The binder, an antibody Fv, covered an exposed strand of the ribosomal processing cysteine protease Prp from Anaerofustis, along with the flanking loops and parts of a neighbouring strand and helix. Every structure and binding outcome here came from prediction, with nothing measured at the bench.

Target sequence: MIDISIDIKSDFIETIKLSGHAESNEKGKDLICCSISTLTISLINALTEIAKANIKADISEGFTLIEVNEKDKDKRLKSDILTKSFMLSVKGIEEENPEFIKLNITEE

Starting Fv: VH: QVQLQESGPGLVKPSQTLSLTCSFSGFSLDDEDTVVGWIRQPSGKGLEWLAHIYHDDSSAYNPSLKSRLTISKDTSKNQVSLKITSVTAADTAVYFCARGPLISRSLDSWGQGTLVTVSS VL: DIQMTQSTSSLSASVGDRVTITCRASQSIYNALNWYQQKPGKAVKLLIYWADDLESGVPSRFSGSGSGTDYTLTISSLQQEDFATYFCQQYVFDTLTFGQGTKLEIK

Structure prediction before any mutation:
């Protein structure tokens, strides 16, 4: 089970946490774990290289934290588009694979 | 109150295995947000991270030393252990254990350190 | 493997001075950086985590800043008790690396 937590404050995604492992002993389950990892790394790269955002990230085996703490209006807008694109993608994967992914969204 | 104390042999001969124990109180190794690690400092030199261990027994090692290091825990004794094989004079250092939260791996509580000398 | 470089090994300053200590990473570390203080005969003390977050109980004269590969620790008004060696440490991946340390000497 991969647990994905997304924290939204004032309509902006501030924090994304991923924890756990998909059990990938079965054919096709490796694709879910790979898809989540690809989306996560793509998001980090897009935030830093495209949005030029100042982020906090810890990218450990079995635990990933991404925190977006951007004050510049333009960078904040770009980052929000990217993080919401990530959230949309993960929702779609969770809908097809509810036994392996759990998405928790907390709004303020 | 979180406390950590290192214990070790003081003196070890070259080529032997160095064994270190960290005894602690004020936290549990089964807490999902706890990391315990080992750091060493040769005399007059900087800090070198060796290894850390998580609640689920997964661990990470300094890549340059990984083949010689083993970290383990004993939750019932509130202990974390480190073994270093095939020691040389380069392993002479003060050895610290430390703990912190998983999220930042900020080592917010350190032991006082124990000196280990590798001498022929 | 991420190398952390503190280009200044020793720094002298007077009480009341503003002091900065620099730390450079060999690649981007996304503010996953801690600062520590080491005094002879005392336990190592965490000062700053996540590049700019002050640890509880640490005086407000300490602050951290930076992004990408370049980070600084600032002491806004140096005190006698601030004589120590300061280390940065990254944790962006599963491994941790320390800078070699900057020894701050009080004139």
């Amino acid at each position: 089970m991969i647990d994905i937590s997304i924290d939204i404050k004032s309509d902006f995604i501030e924090t994304i946490k991923l924890s756990g492992h998909a059990e990938s002993n079965e054919k096709g389950k490796d694709l879910i774990c790979c898809s989540i990892s690809t989306l996560t790394i793509s998001l980090i790269n897009a935030l830093t290289e495209i949005a030029k955002a100042n982020i906090k990230a810890d990218i450990s085996e079995g635990f990933t934290l991404i925190e977006v703490n951007e004050k510049d209006k333009d960078k904040r807008l770009k980052s929000d588009i990217l993080t919401k694109s990530f959230m949309l993608s993960v929702k779609g994967i969770e809908e097809e694979n509810p036994e392996f992914i759990k998405l928790n969204i907390t709004e303020e | 109150q979180v406390q950590l104390q290192e214990s070790g042999p003081g003196l070890v001969k070259p080529s032997q295995t160095l064994s270190l124990t960290c005894s602690f109180s004020g936290f549990s190794l089964d807490d999902e947000d706890t990391v315990v690690g080992w750091i060493r400092q040769p005399s007059g030199k900087g800090l070198e991270w060796l290894a850390h261990i998580y609640h689920d027994d997964s661990s990470a090692y300094n890549p340059s030393l990984k083949s010689r290091l083993t970290i383990s825990k004993d939750t019932s004794k509130n202990q974390v252990s480190l073994k270093i094989t095939s020691v040389t004079a380069a392993d002479t250092a003060v050895y610290f254990c430390a703990r912190g939260p998983l999220i930042s791996r900020s080592l917010d509580s350190w032991g006082q350190g124990t000196l280990v000398t590798v001498s022929s | 493997d991420i190398q952390m470089t503190q280009s200044t090994s020793s720094l002298s300053a007077s009480v009341g001075d503003r002091v900065t200590i620099t730390c450079r990473a060999s690649q981007s570390i996304y503010n996953a950086l801690n600062w520590y203080q080491q005094k002879p005969g005392k336990a190592v003390k965490l000062l700053i985590y996540w590049a700019d977050d002050l640890e509880s109980g640490v005086p407000s004269r300490f602050s951290g800043s930076g992004s990408g590969t370049d980070y600084t620790l600032t002491i806004s008004s140096l005190q006698q008790e601030d004589f120590a060696t300061y280390f940065c440490q990254q944790y962006v991946f599963d491994t941790l690396t320390f800078g070699q340390g900057t020894k701050l000497e009080i004139k």

Binder residues are marked HC (heavy chain) or LC (light chain) and numbered sequentially along each chain; unmarked residues are the target's. The starting Fv served as the first working design.

Design 1 changed LC Asp94 to Arg in CDR-L3. The aspartate had rested against Ser60 and Glu61, hydrogen bonding to the latter's backbone despite their like charges. Predicted affinity was far lower, and no reliable complex emerged. Opposite charge alone did not suffice, perhaps because arginine could not replace the short hydrogen bond acceptor.

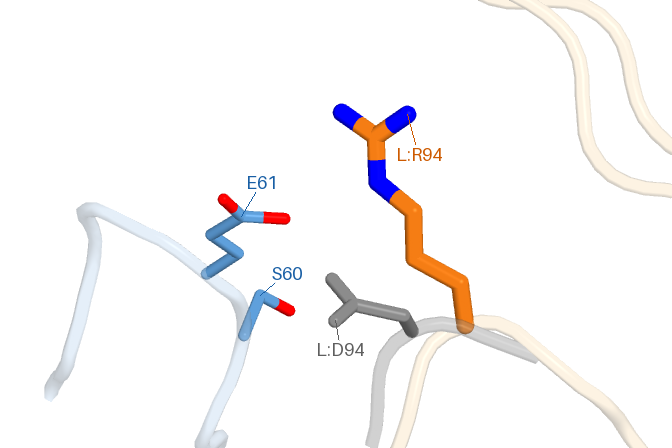
LC Asp94 to Arg beside Ser60 and Glu61, with the old side chain gray, the new one orange and target residues blue. In every panel, a dashed line is a polar contact in that particular model; a bond that most other predictions lack is treated as absent in the text.

Design 2 combined LC Tyr30 to His, LC Ala32 to Gly, LC Tyr91 to Leu and LC Asp94 to Gly. LC Tyr30, in CDR-L1, had covered a largely hydrophobic patch of Ile44, Thr48, Ile55, Ala57 and Ile59. The next two had grazed Ala57 and Asp58 respectively, and the aspartate had met Ser60 and Glu61. Computed binding went down sharply, leaving the pose uncertain. Lost packing was plausible, but no single change could be blamed.

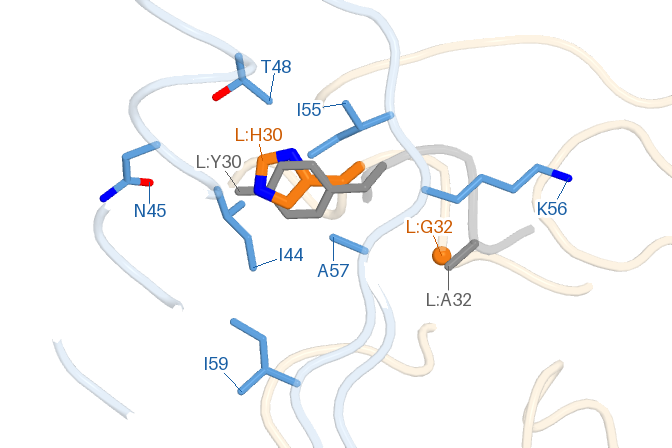
LC Tyr30 to His and LC Ala32 to Gly near Ile44, Thr48, Ala57 and Ile59.

Design 3 changed HC Leu102 to Gly in CDR-H3, where the leucine had leaned on Phe63. It underperformed badly in silico and could not be placed with confidence. Glycine probably removed hydrophobic cover and loosened the loop.

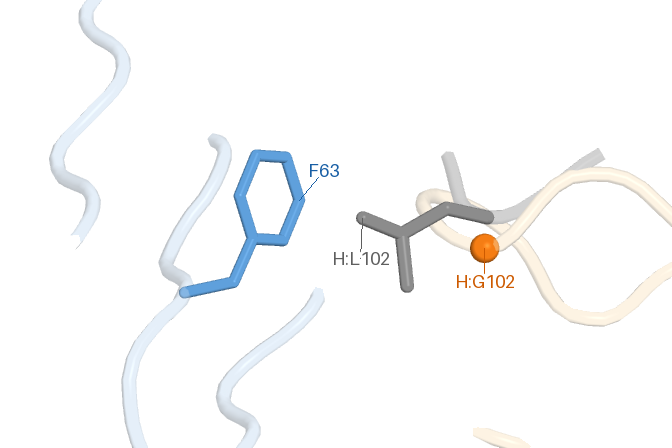
HC Leu102 to Gly beside Phe63.

Design 4 changed LC Trp50 to Asp in CDR-L2. The indole had spanned Lys56, Ala57, Asp58 and Leu65. The change was predicted to be strongly deleterious, with no dependable pose. It likely traded a broad packing surface for repulsion from Asp58.

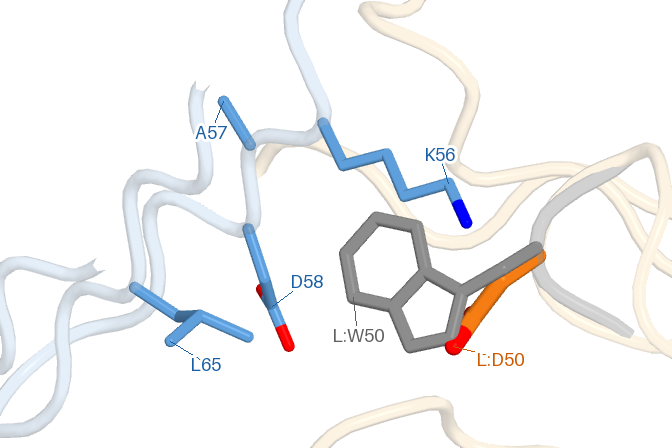
LC Trp50 to Asp, overlaid on the earlier pose, with Lys56, Ala57, Asp58 and Leu65.

Design 5 combined LC Tyr30 to Met, LC Asn31 to Leu, LC Tyr91 to Arg and LC Asp94 to His. The asparagine had hydrogen bonded to Asn54 and the Ile55 backbone, while the others had touched the hydrophobic patch, Asp58, Ser60 and Glu61. Predicted affinity fell steeply. Without a trustworthy complex, the cause remained unresolved.

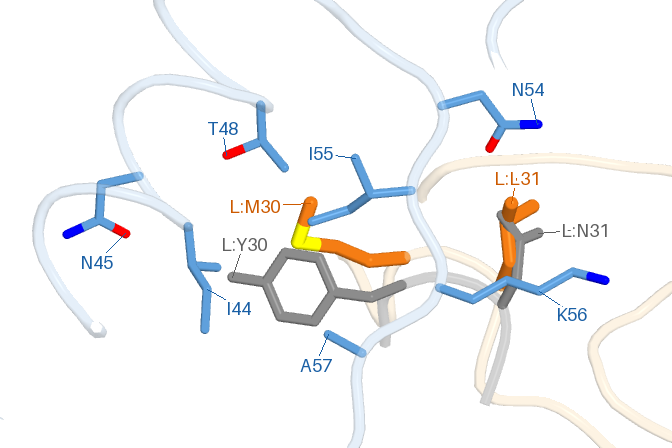
LC Tyr30 to Met and LC Asn31 to Leu, overlaid on the earlier pose, near Ile44, Asn54 and Ile55.

Design 6 changed LC Val92 to Gln in CDR-L3, where valine had shared a backbone hydrogen bond with Ile59. It outperformed the start in silico and became the working design. Glutamine bonded to the backbones of both Ala57 and Ile59 and lay against Asp58, suggesting that a longer, polar side chain suited the exposed strand. Hydrogen bonds also appeared from the backbone of LC Gly66 to Asn54 and from that of LC Phe93 to Ile59.

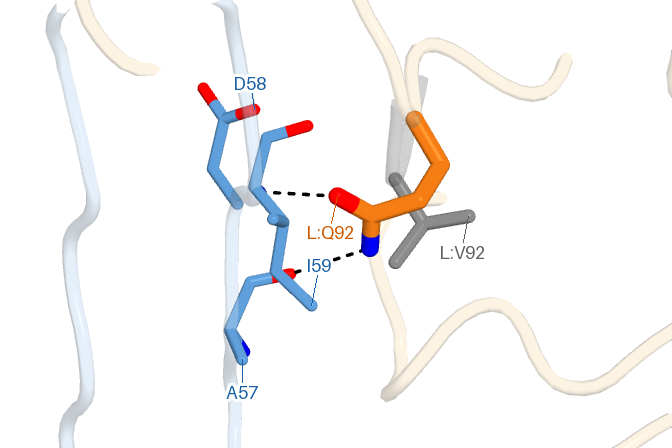
LC Val92 to Gln along Ala57, Asp58 and Ile59.

Design 7 changed LC Asp52 to Trp, replacing a CDR-L2 salt bridge partner of Lys56. Computed binding went down. The ring settled against Asn54 and Lys56, but that packing apparently did not repay the lost charge pair.

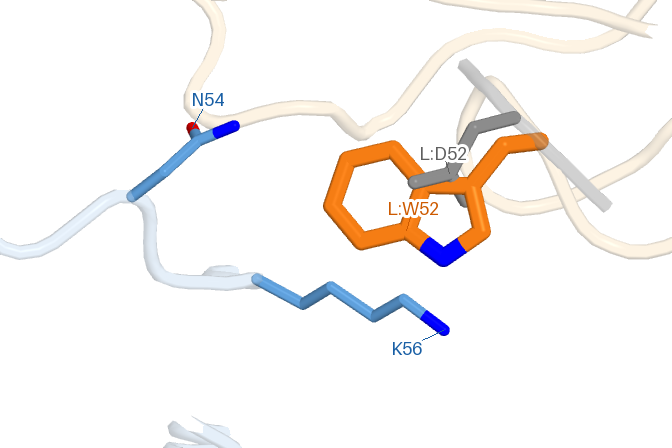
LC Asp52 to Trp beside Asn54 and Lys56.

Design 8 changed LC Tyr91 to Phe, where the tyrosine had only brushed Asp58. Predicted affinity was higher, and the change was kept. The ring now packed against Asp58, HC Ile103 reached Leu65, and LC Asp94 no longer sat close to the charge of Glu61. Removing the hydroxyl may have allowed a closer fit.

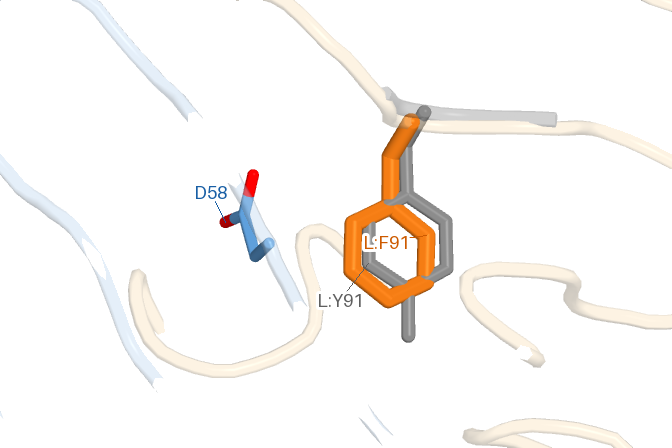
LC Tyr91 to Phe beside Asp58.

Design 9 changed HC Ala60 to Tyr at a CDR-H2 position with no consistent target contact. This was predicted to be neutral and was not kept. The tyrosine only skimmed Glu61, probably adding little, while LC Asp94 lost a hydrogen bond to Ser60 and again neared the Glu61 charge.

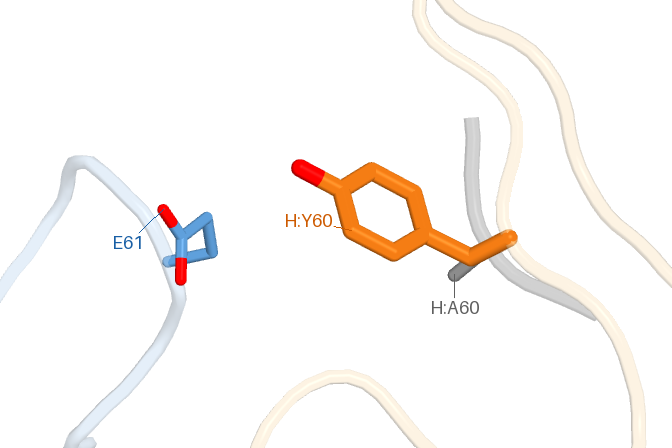
HC Ala60 to Tyr near Glu61.

Design 10 changed LC Phe93 to Tyr. The phenylalanine had held Ile59 through packing and a backbone hydrogen bond. Computed binding stayed about level, so the working design stood. Both contacts persisted, and the hydroxyl apparently found no partner on the target.

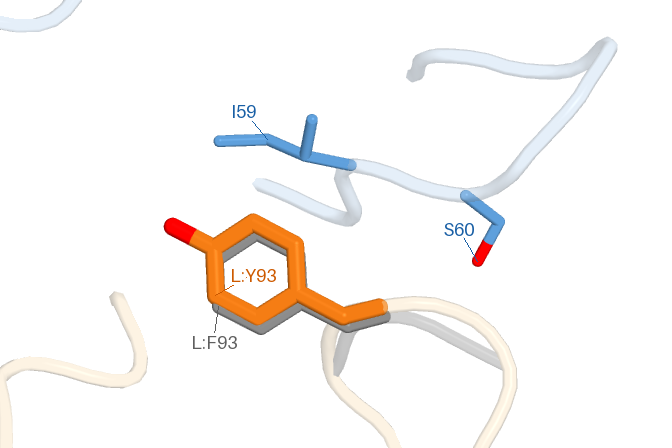
LC Phe93 to Tyr beside Ile59 and Ser60.

Design 11 changed LC Phe91 to Trp, replacing the ring against Asp58. It underperformed the working design by a wide margin in silico and gave no convincing pose. With phenylalanine also preferred over tyrosine, this suggested a site with little spare room.

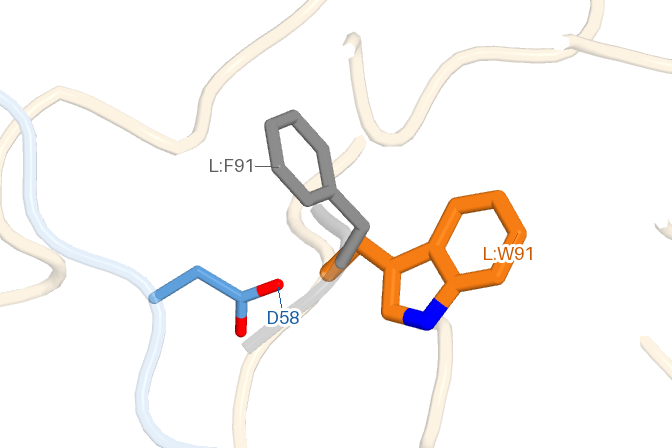
LC Phe91 to Trp beside Asp58.

Design 12 combined HC Thr34 to Ile, HC Ala60 to Tyr, HC Ser104 to Gly and LC Phe93 to Tyr. Of the old residues, only LC Phe93 had a steady contact, with Ile59. The set was predicted to be beneficial, and all four changes entered the working design. HC Tyr60 grazed Glu61, HC Gly104 grazed Asp58, HC Ile34 made no lasting contact and LC Tyr93 still held Ile59. HC Ile103 shifted from Leu65 to Phe63 and LC Gln92 gained packing against Ile59, although LC Asp94 lost its Ser60 bond and approached the Glu61 charge. Both tyrosines had been neutral alone, so the other changes, or the combination, may have adjusted the loops.

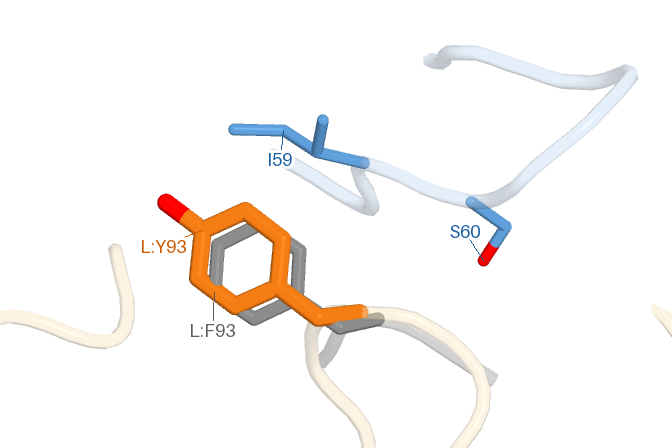
LC Phe93 to Tyr with Ile59 and Ser60.

Design 13 changed LC Gln92 to Val, removing a side chain that had run along Ala57, Asp58 and Ile59. Predicted affinity was lower. Valine kept packing and a backbone bond with Ile59, but the Ala57 bond vanished, as did the one from LC Tyr93 to Ile59. This supported the idea that glutamine helped secure the loop to the strand.

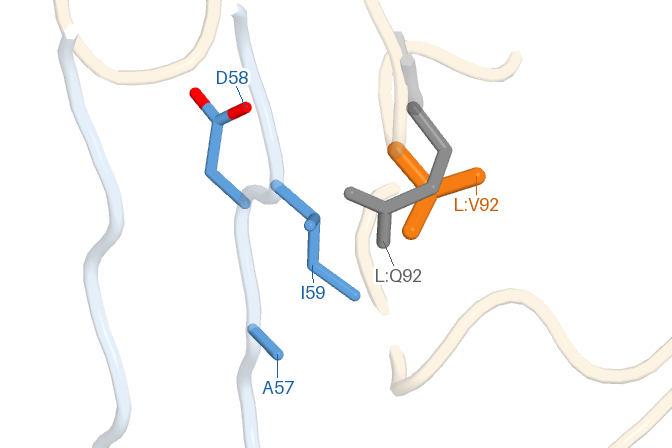
LC Gln92 to Val along Ala57, Asp58 and Ile59.

Design 14 combined LC Tyr30 to Ser, LC Asn31 to Leu, LC Phe91 to Asn and LC Gln92 to Val. Together the old residues had covered the hydrophobic patch and Asn54 through Ile59. Computed binding dropped heavily, with no reliable placement. Losing two rings and two hydrogen bonding side chains probably stripped too much from the interface.

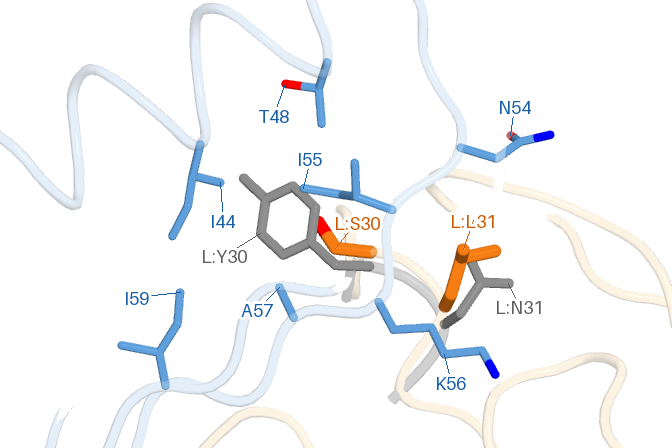
LC Tyr30 to Ser and LC Asn31 to Leu near Ile44, Thr48, Asn54 and Ile55.

Design 15 combined HC Leu102 to Arg, HC Ile103 to Tyr, LC Asn31 to His and LC Gln92 to Phe. In the working design, the leucine had brushed Asp58, the isoleucine had met Phe63, and the two amides had lined Asn54 through Ile59. Predicted affinity was much lower. Both new HC residues touched Phe63 and LC Phe92 packed along the strand, but hydrogen bonds from LC positions 31 and 66 to Asn54, 92 to Ala57 and 93 to Ile59 disappeared. LC Tyr30 also left Ile59. Bulk seemingly could not replace polar pairing.

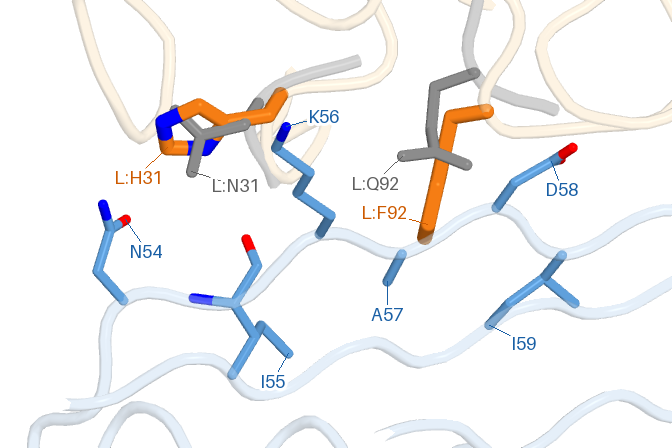
LC Gln92 to Phe and LC Asn31 to His along Asn54 through Ile59.

Design 16 combined HC Ile103 to Trp, HC Gly104 to Asp, HC Arg105 to Lys and LC Trp50 to Asp. The first two had touched Phe63 and, lightly, Asp58; the arginine had bonded to Asp58 and Ser60; and the tryptophan had covered Lys56 through Asp58 and Leu65. The combination was predicted to be highly deleterious. The HC replacements kept their positions' contacts, whereas LC Asp50 scarcely reached Lys56. Lost packing, as suspected in design 4, and extra negative charge near Asp58 were likely contributors.

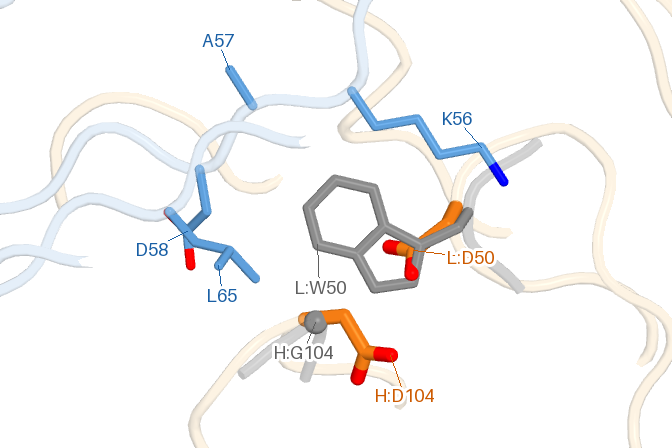
LC Trp50 to Asp and HC Gly104 to Asp near Lys56, Asp58 and Leu65.

Design 17 changed LC Asn31 to Gly. The asparagine had bonded to Asn54 and the Ile55 backbone while resting on Lys56. This design underperformed in silico. Glycine made no steady contact, and LC Gly66 lost its bond to Asn54. A new backbone hydrogen bond from LC Trp50 to Lys56 apparently failed to compensate.

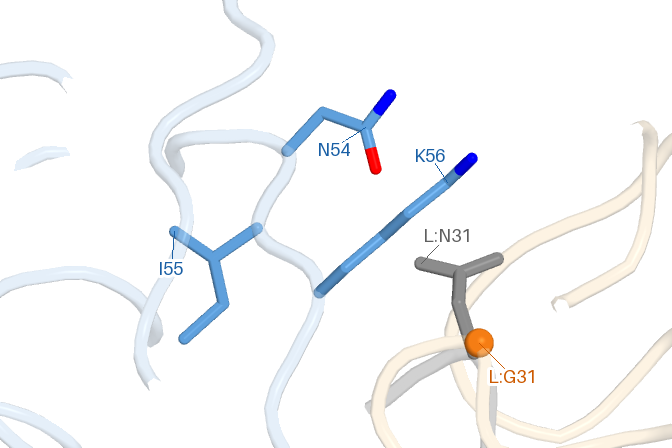
LC Asn31 to Gly beside Asn54, Ile55 and Lys56.

Design 18 changed LC Tyr30 to Phe, where tyrosine had covered the hydrophobic patch and shared a backbone bond with Ala57. Predicted affinity was essentially unchanged, and the working design kept tyrosine. Phenylalanine made the same contacts, suggesting that the ring mattered more than its hydroxyl.

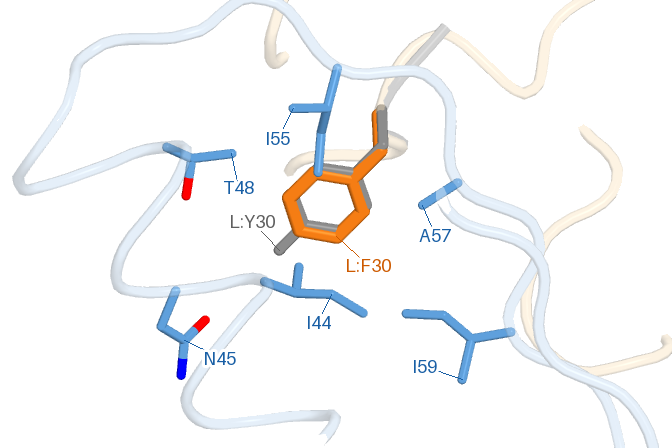
LC Tyr30 to Phe with Ile44, Thr48, Ile55, Ala57 and Ile59.

Design 12 was the best overall, far outperforming the start in silico with a confidently modelled interface. It carried HC Thr34 to Ile, HC Ala60 to Tyr, HC Ser104 to Gly, LC Tyr91 to Phe, LC Val92 to Gln and LC Phe93 to Tyr.

Final Fv: VH: QVQLQESGPGLVKPSQTLSLTCSFSGFSLDDEDIVVGWIRQPSGKGLEWLAHIYHDDSSYYNPSLKSRLTISKDTSKNQVSLKITSVTAADTAVYFCARGPLIGRSLDSWGQGTLVTVSS VL: DIQMTQSTSSLSASVGDRVTITCRASQSIYNALNWYQQKPGKAVKLLIYWADDLESGVPSRFSGSGSGTDYTLTISSLQQEDFATYFCQQFQYDTLTFGQGTKLEIK

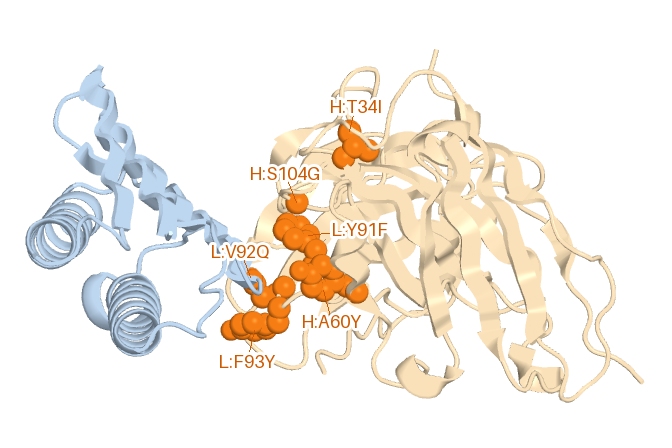
The final complex, with the target pale blue, the binder pale orange and side chains differing from the start as orange spheres.

The predictions favored a binder that followed the target backbone from Ile55 to Ile59 with hydrogen bonds, using amides at LC 31 and LC 92. Around these they favored aromatic packing: Tyr or Phe at LC 30 on the hydrophobic patch, Trp at LC 50 across the strands, Phe at LC 91 against Asp58, and Phe or Tyr at LC 93. The best design paired Lys56 with LC Asp52 and LC Asp53, paired Asp58 with HC Arg105, and covered Phe63 with HC Ile103, although of these only LC Asp52 was varied alone. The predictions argued against glycine at LC 31 or HC 102, aspartate at LC 50, a ring larger than Phe at LC 91, and trading the LC 52 salt bridge for bulk. They also preferred Asp to Arg at LC 94, even beside the negative charge of Glu61.